# Reshaping a minibinder for an AlpA family regulator

The target is an AlpA family phage regulatory protein from the Telluria group.

Target sequence: MTHFNQRHSPPYKKADNIPIALQVTTPAPQELPPKFQELIDAAQASPNRSLLKLPETAKRSAMGESTIWRDVSRMTFVPPIRISIRSVAWIEAEVDALLAAKALISRTGAKVNLADFVTALIAA

Starting binder sequence: SLEEALNRMFDRAIGVESEEEFAELERDMEEQAEKMKNPEDRAIYEEMRTFMLEMSRQLLDQLLAEQQ

Folding the sequences together gives this model.
């Protein structure tokens, strides 16, 4: 019998920005302007508990499905939640808050890091 | 196309239910990346492969823990 303890790393490393937020996230420090914090507060208080599957999320955001996933990986789109063993879905109120934040940045020129906004939005 | 390849990858990554399926997914993703001739497309695919494998690992580990 022969064995060799592996002393080398795998040939690749996981990306530093890969989210783990499909479960639970630790709250991050929040230094957002008041209007953006208001969007977060409204989404968290929303009585709307509707969930969106990927095609509806893409249609609502005017984004391609693969673009949504790329933005999720960069925390510039809200991550989905797991709703069953084989499926994920997006919280509609969170998608709408993100879209409102994008519109606000675009129309006012606000200097807000979108990843910081998304991190704060899902921290609750 | 790149879009179609990514969509297939996401669908499979979410649905992995066993270590065997995870290994098969990882192997198939590597083979798909090797077939991509456009270097920009390959870079995007590799970034998403890394993300999807980590997501698939977390979902699979949750599933297996729930079955205990």
């Amino acid at each position: 019998m022969t064995h060799f303890n592996q002393r080398h790393s795998p040939p690749y490393k996981k990306a530093d920005n890969i989210p783990i937020a499909l479960q639970v996230t630790t709250p991050a420090p929040q230094e957002l302007p008041p209007k953006f914090q208001e969007l977060i507060d409204a989404a968290q208080a929303s009585p709307n508990r509707s969930l969106l599957k990927l095609p509806e999320t893409a249609k609502r955001s005017a984004m391609g499905e693969s673009t949504i996933w790329r933005d999720v990986s960069r925390m510039t789109f809200v991550p989905p939640i797991r709703i069953s063993i084989r499926s994920v879905a997006w919280i509609e109120a969170e998608v709408d808050a993100l879209l409102a934040a994008k519109a606000l940045i675009s129309r006012t020129g606000a200097k807000v890091n979108l990843a910081d906004f998304v991190t704060a939005l899902i921290a609750a | 196309s790149l879009e179609e390849a990514l969509n297939r990858m996401f669908d499979r990554a979410i649905g992995v239910e066993s270590e065997e399926e995870f290994a098969e997914l990882e192997r198939d993703m590597e083979e798909q990346a090797e077939k991509m001739k456009n270097p920009e497309d390959r870079a995007i695919y590799e970034e998403m492969r890394t993300f999807m494998l980590e997501m698939s690992r977390q979902l699979l580990d949750q599933l297996l823990a729930e079955q205990q």

All structures and binding effects described here are predicted by computer, and none has been measured in a laboratory.

## 1. What do E3->D, L6->I and M52->F do together?

In the binder's first helix, E3 hydrogen-bonds to target S66 and L6 rests against the same serine. M52, in the third helix, touches target W69. With all three changed, the binder is predicted to bind better and becomes the working design.

The pose shifts. D3 keeps the hydrogen bond and packs against S66, I6 also reaches target R70, and F52 stays on W69, although some contacts elsewhere are lost. Closer packing and an aromatic partner for W69 may both help.

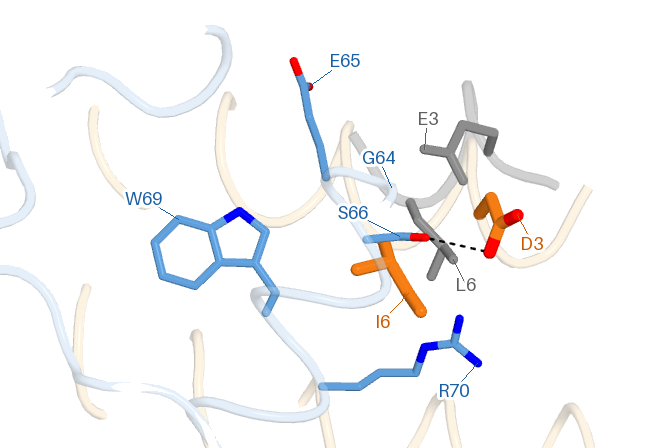
E3->D and L6->I near target S66, W69 and R70, with old side chains gray, new ones orange and target residues blue. Only one of the repeated predictions is pictured each time, with dashes for its possible hydrogen bonds; some don't hold up in repeat predictions, and the text doesn't count them.

## 2. How does the third helix take M48->N and Q58->S?

Binder M48 lies against target W69 and R70, while Q58 only grazes target R82. The modelled interaction gets much weaker, so the working design stays.

No reliable pose emerges. The likelier cause is at position 48, where a short, polar asparagine would cover the tryptophan less well than methionine.

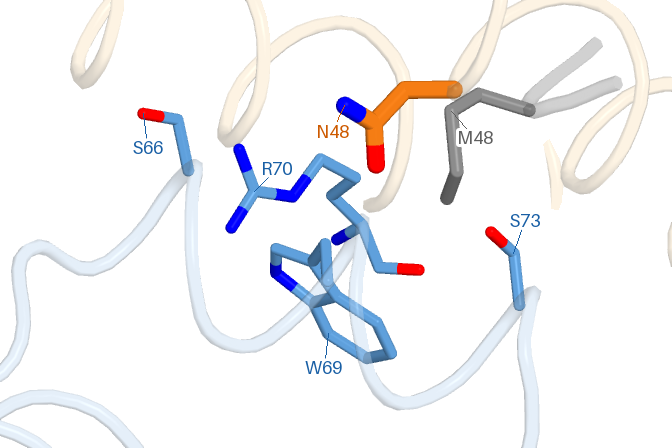
M48->N beside target S66, W69, R70 and S73.

## 3. What comes of F51->W, L59->W and L63->V?

Along the third helix, F51 contacts target W69, V72 and S73, L59 meets target R82, and L63 meets target I85. This variant is predicted to bind worse and is dropped.

In a shifted pose, W51 keeps the same partners and W59 adds target V88, but V63 hardly reaches I85. The bulky rings may displace the helix, or valine may be too short.

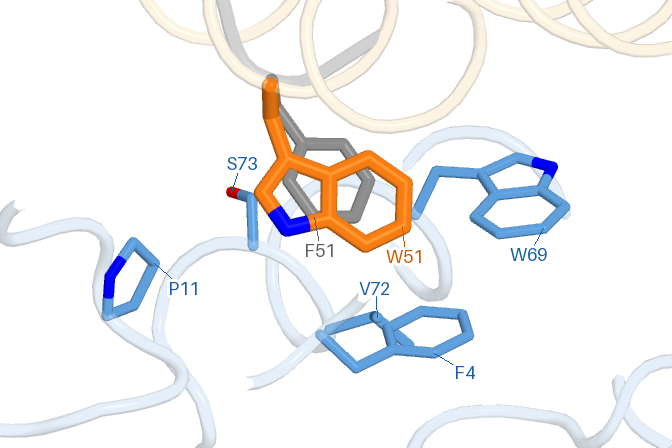
F51->W near target W69, V72 and S73, with the old binder laid onto the new pose.

## 4. What happens with F51->Q and E54->V?

F51 sits on target W69, V72 and S73, whereas binder E54 has no steady partner. By the model, the result is far less likely to bind, and neither change is kept.

The binder can no longer be placed with confidence. Glutamine probably fails to replace the broad nonpolar face of phenylalanine, though valine, a poorer helix former, could contribute.

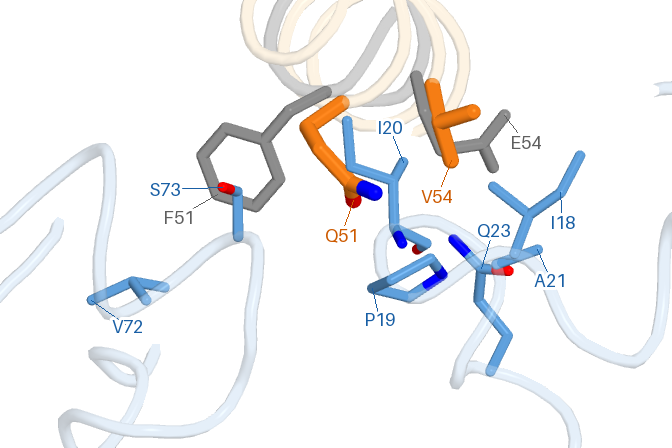
F51->Q and E54->V laid onto the earlier pose, near target P19, I20, V72 and S73.

## 5. Where do N7->T, E17->W and E47->R lead?

Binder N7 hydrogen-bonds to the backbone of target S66. E17, in a loop, forms a salt bridge with target R86, and E47, in the third helix, forms one with target R74. The modelled interface deteriorates, and the variant is set aside.

The binder moves, and T7 only brushes S66. W17 lies against target I85 and R86 without a charge pair, while R47 puts a positive charge near R74. Each change removes a polar interaction, so any could be responsible.

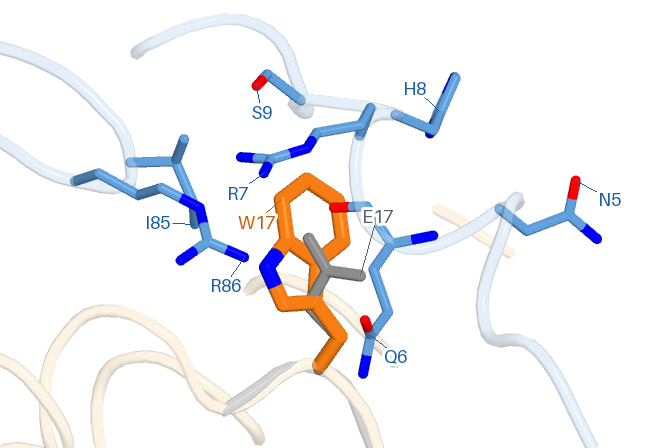
E17->W near target I85 and R86, with the old binder laid onto the new pose.

## 6. How do D3->N, N7->L and L63->I play out?

D3 and N7 both hydrogen-bond to target S66, and L63 touches target I85. The new sequence is predicted to bind much worse, leaving the working design in place.

There is no dependable pose to inspect. Leucine's side chain cannot form a hydrogen bond and N3 lacks aspartate's charge, so a looser hold around S66 is plausible.

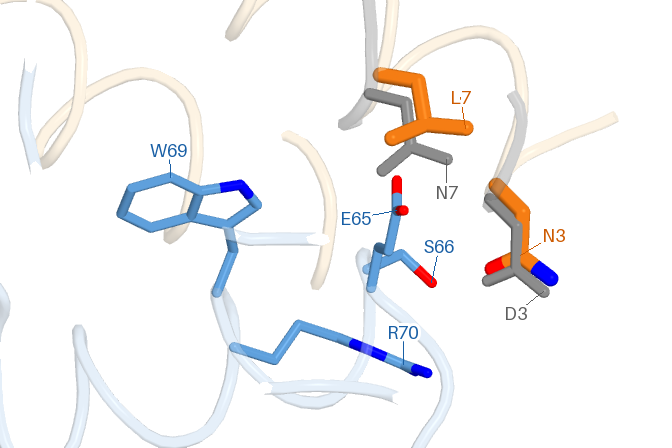
D3->N and N7->L laid onto the earlier pose, near target E65, S66, W69 and R70.

## 7. What does F52->Y do on its own?

F52 rests on target W69, and tyrosine adds just a hydroxyl to its ring. The modelled interaction becomes far weaker, so phenylalanine stays.

The model finds no convincing arrangement for the pair. The hydroxyl may be crowded or buried without a hydrogen-bond partner, either at the interface or within the binder.

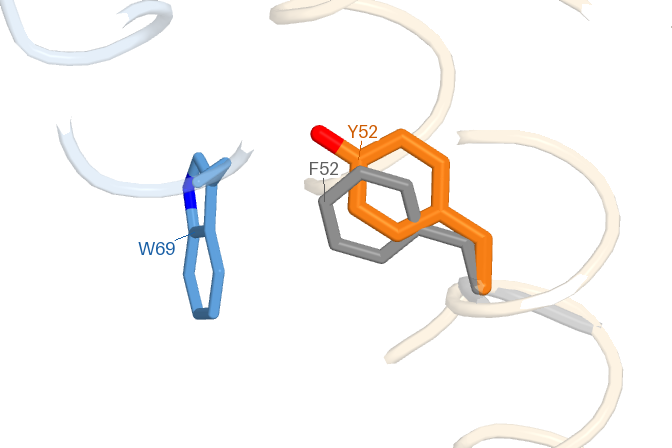
F52->Y laid onto the earlier pose, beside target W69.

## 8. What follows from D3->E, F51->L and E54->Q?

D3 bonds to target S66, F51 covers target W69, V72 and S73, and binder E54 makes no lasting contact. This combination is much less likely to bind, by the model, and is discarded.

Its pose is uncertain. Leucine is nonpolar but may fill the space less well than a flat ring, and the longer glutamate may fit S66 less snugly.

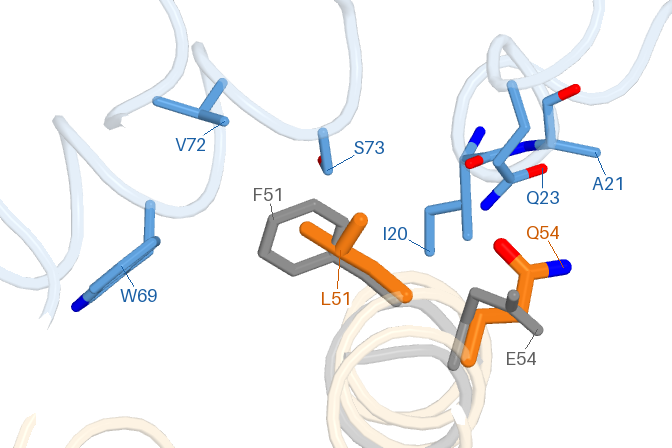
F51->L and E54->Q laid onto the earlier pose, near target W69, V72 and S73.

## 9. Does I6->L make a difference?

I6 touches target S66 and R70, and this change restores the starting leucine. The binder is predicted to bind worse, so I6 remains.

No trustworthy pose shows why. Because the two side chains are isomers, shape probably matters here, which also suggests that isoleucine contributed in step 1.

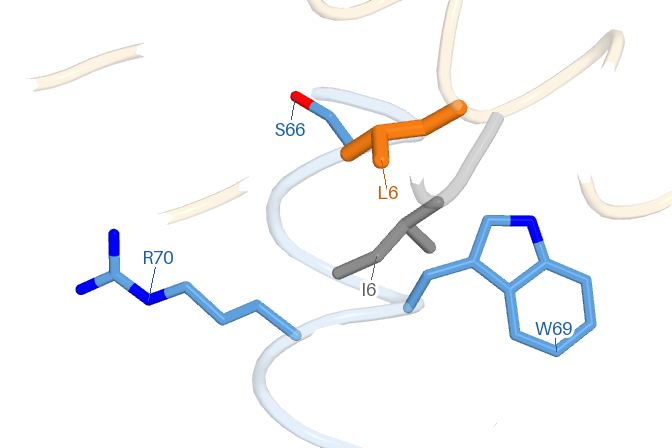
I6->L beside target S66, W69 and R70.

## 10. What is the effect of M48->F, E54->D and L59->W?

M48 contacts target W69 and R70, L59 contacts target R82, and binder E54 has no regular partner. The modelled interaction gets weaker, and the working design is unchanged.

The variant has no well-defined pose. Rigid rings may fit poorly where more flexible chains sat, and aspartate tends to destabilize helices, but these effects cannot be separated.

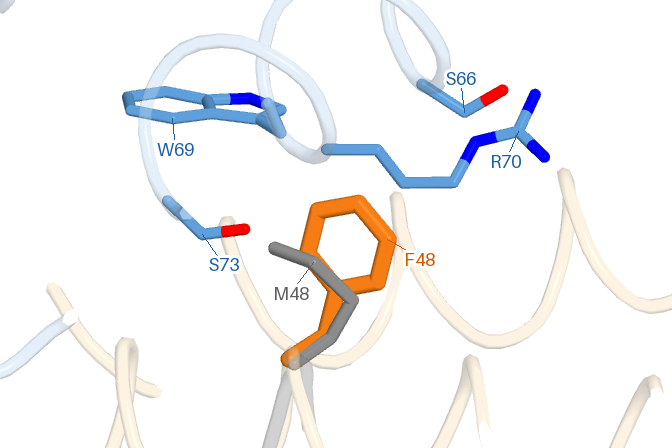
M48->F laid onto the earlier pose, near target W69, R70 and S73.

## 11. How does the first helix take F10->A?

F10 presses against target W69 and V88, and alanine cuts it back to a methyl group. The result is predicted to bind much better and becomes the working design.

The binder settles differently, with A10 still touching W69. Binder I14 regains the contacts with W69 and V88 that it lost in step 1, and N7 now packs against target S66. The ring probably held its neighbors away from the target, even while making contacts of its own.

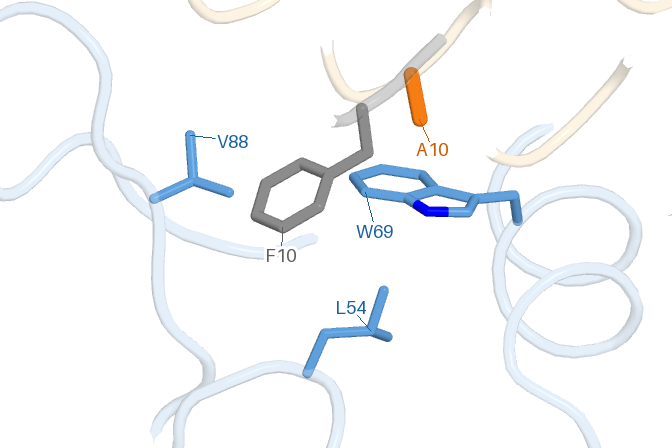
F10->A beside target L54, W69 and V88.

## 12. What do F51->L, E54->S and L59->Y do together?

F51 lies on target W69, V72 and S73, and L59 on target R82. Binder E54 now has a salt bridge to target R7. The modelled interface deteriorates sharply, so none of these changes carries forward.

L51 keeps the same partners, and Y59 adds a hydrogen bond to the backbone of target I85. However, the pose shifts, the R7 bridge disappears, and binder E66 loses its bridge to R82. Step 8 also had leucine at 51, which casts suspicion on it without isolating it.

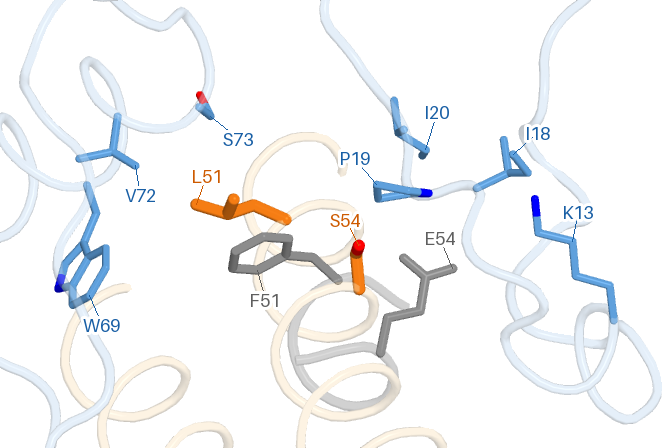
F51->L and E54->S near target I20, W69, V72 and S73.

## 13. What happens when N7->D and Q62->E add charge?

N7 hydrogen-bonds to the backbone of target S66, and Q62, in the third helix, to target R82. By the model, this variant is less likely to bind, and both amides stay.

E62 gains a salt bridge with R82. D7 keeps the backbone bond but sits near the negatively charged target E65, and that repulsion may outweigh the new bridge.

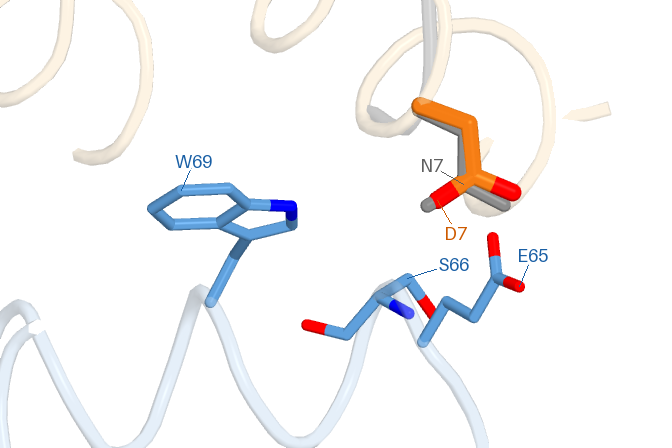
N7->D beside target E65, S66 and W69.

## 14. Where do I14->Y and Q62->Y lead?

I14, in the first helix, nestles among target W69, R86, S87 and V88, while Q62 bonds to target R82. The variant is predicted to bind far worse and is dropped.

Y14 retains only W69 and V88, and Y62 scarcely meets R82. As the pose changes, binder M55 leaves W69 and E66 loses its salt bridge. The tyrosines may be too bulky to let the helices sit as before.

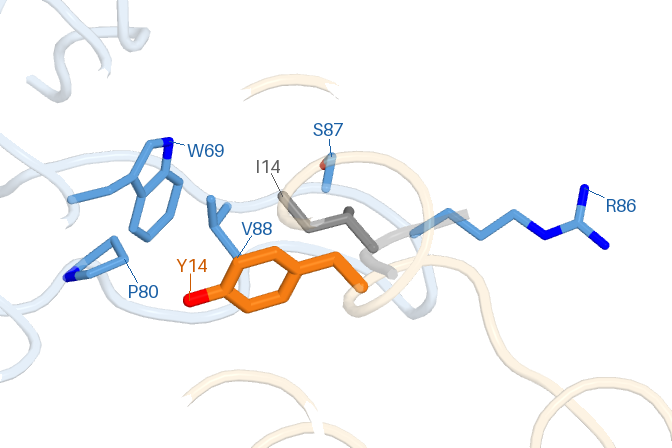
I14->Y among target W69, R86, S87 and V88.

## 15. How do F51->W and L63->Q play out?

F51 contacts target W69, V72 and S73, and L63 contacts target I85. The modelled interaction weakens, so the working design stands.

W51 additionally reaches target I20 and Q63 still touches I85, but binder M55 loses W69. The larger ring may disturb nearby packing, or polar glutamine may suit I85 poorly.

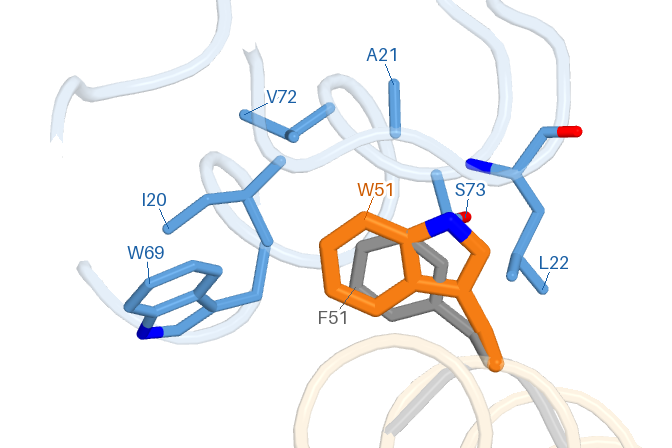
F51->W near target I20, W69, V72 and S73, with the old binder laid onto the new pose.

## 16. What comes of I44->E and L63->I?

Toward opposite ends of the third helix, I44 leans on target R70 and L63 on target I85. The modelled interface improves, and both changes join the working design.

E44 keeps the packing and adds a salt bridge to R70, which now also pairs with binder D3. I63 stays on I85, and L59 picks up target F4 and V88. Matching the arginine's charge is a likely benefit, though I63 may share the credit.

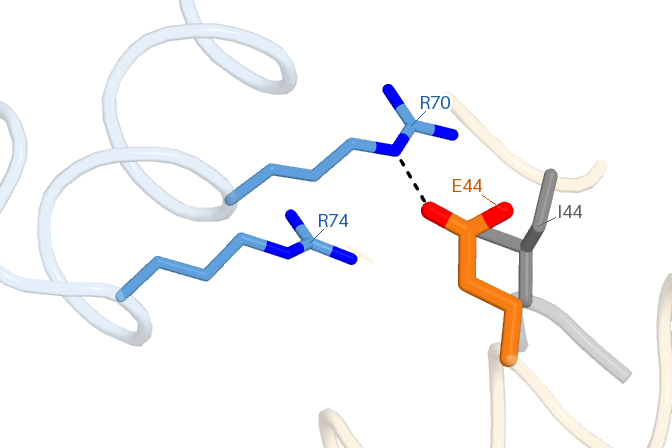
I44->E beside target R70 and R74.

## 17. What follows from L2->R, E54->L and L59->S?

L2, early in the first helix, skims target R70, and binder E54 again lacks a steady partner. L59 sits against target F4, R82 and V88. This version is predicted to bind worse and is not kept.

Neither R2 nor L54 of the binder engages the target consistently, and S59 only grazes R82. Binder I6 also loses R70, and Q58 loses F4. Serine probably leaves exposed a patch that leucine covered.

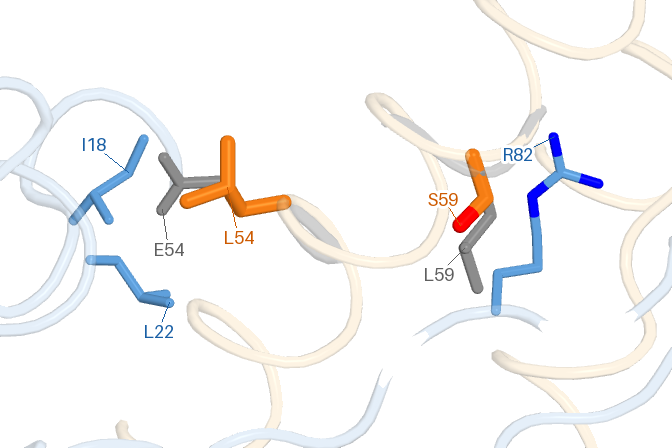
L59->S and E54->L near target I18, L22 and R82, with the old binder laid onto the new pose.

## 18. What is the effect of L2->W, E17->W and Q58->V?

L2 lightly touches target R70, and Q58 rests on target F4. E17 lies against target I85 and R86, forming a salt bridge with the arginine. The modelled interaction gets much weaker, and the working design is retained.

W2 hardly contacts R70, W17 keeps the packing without the bridge, and V58 meets target I18 instead. In the altered pose, binder D3 and I6 lose R70, though I6 gains target W69, and N7 trades its bond to target S66 for one to target E65. Lost charge pairing may be part of the cause, as in step 5.

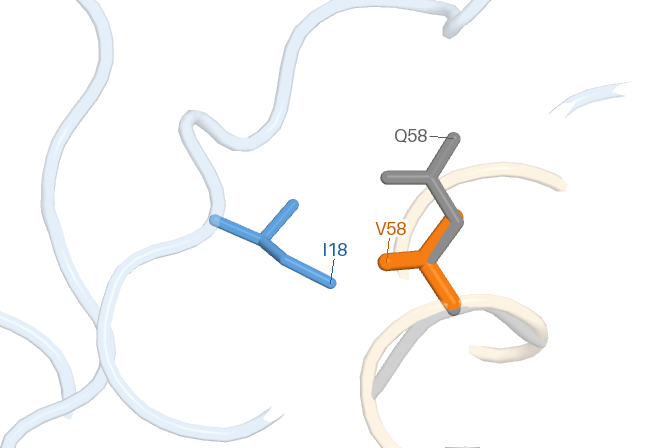
Q58->V beside target I18, with the old binder laid onto the new pose.

## What does this target want from a binder?

The best design overall comes from step 16. It carries E3->D, L6->I, F10->A, I44->E, M52->F and L63->I, has a confidently modelled interface, and is predicted to bind much better than the starting binder.

Final binder sequence: SLDEAINRMADRAIGVESEEEFAELERDMEEQAEKMKNPEDRAEYEEMRTFFLEMSRQLLDQILAEQQ

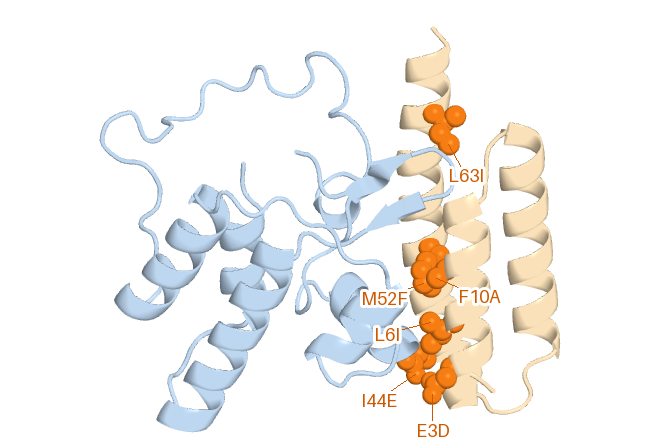
The final complex, with the target pale blue, the binder pale orange and side chains that differ from the start as orange spheres.

The predictions favor closely fitted nonpolar side chains around target W69, supplied by binder A10, I14, M48, F52 and M55, with F51 alongside on target V72 and S73. Single changes give the firmest lessons: alanine over phenylalanine at 10, isoleucine over leucine at 6, and phenylalanine over tyrosine at 52. Combined changes suggest keeping phenylalanine at 51 and medium-sized aliphatic residues at 59, facing target F4, R82 and V88, and at 63, facing target I85.

Around that core, the model favors acids opposite the target's arginines: D3 and E44 for R70, E17 for R86, and E66 for R82. Position 7 appears to suit a neutral amide that can bond to the backbone of target S66 without repelling target E65.

The predictions argue against like charges across the interface, small polar residues at 48 or 59, and extra bulk at 10, 14, 51 or 59. Larger rings sometimes add contacts here, yet the largest predicted gain comes from taking a ring away.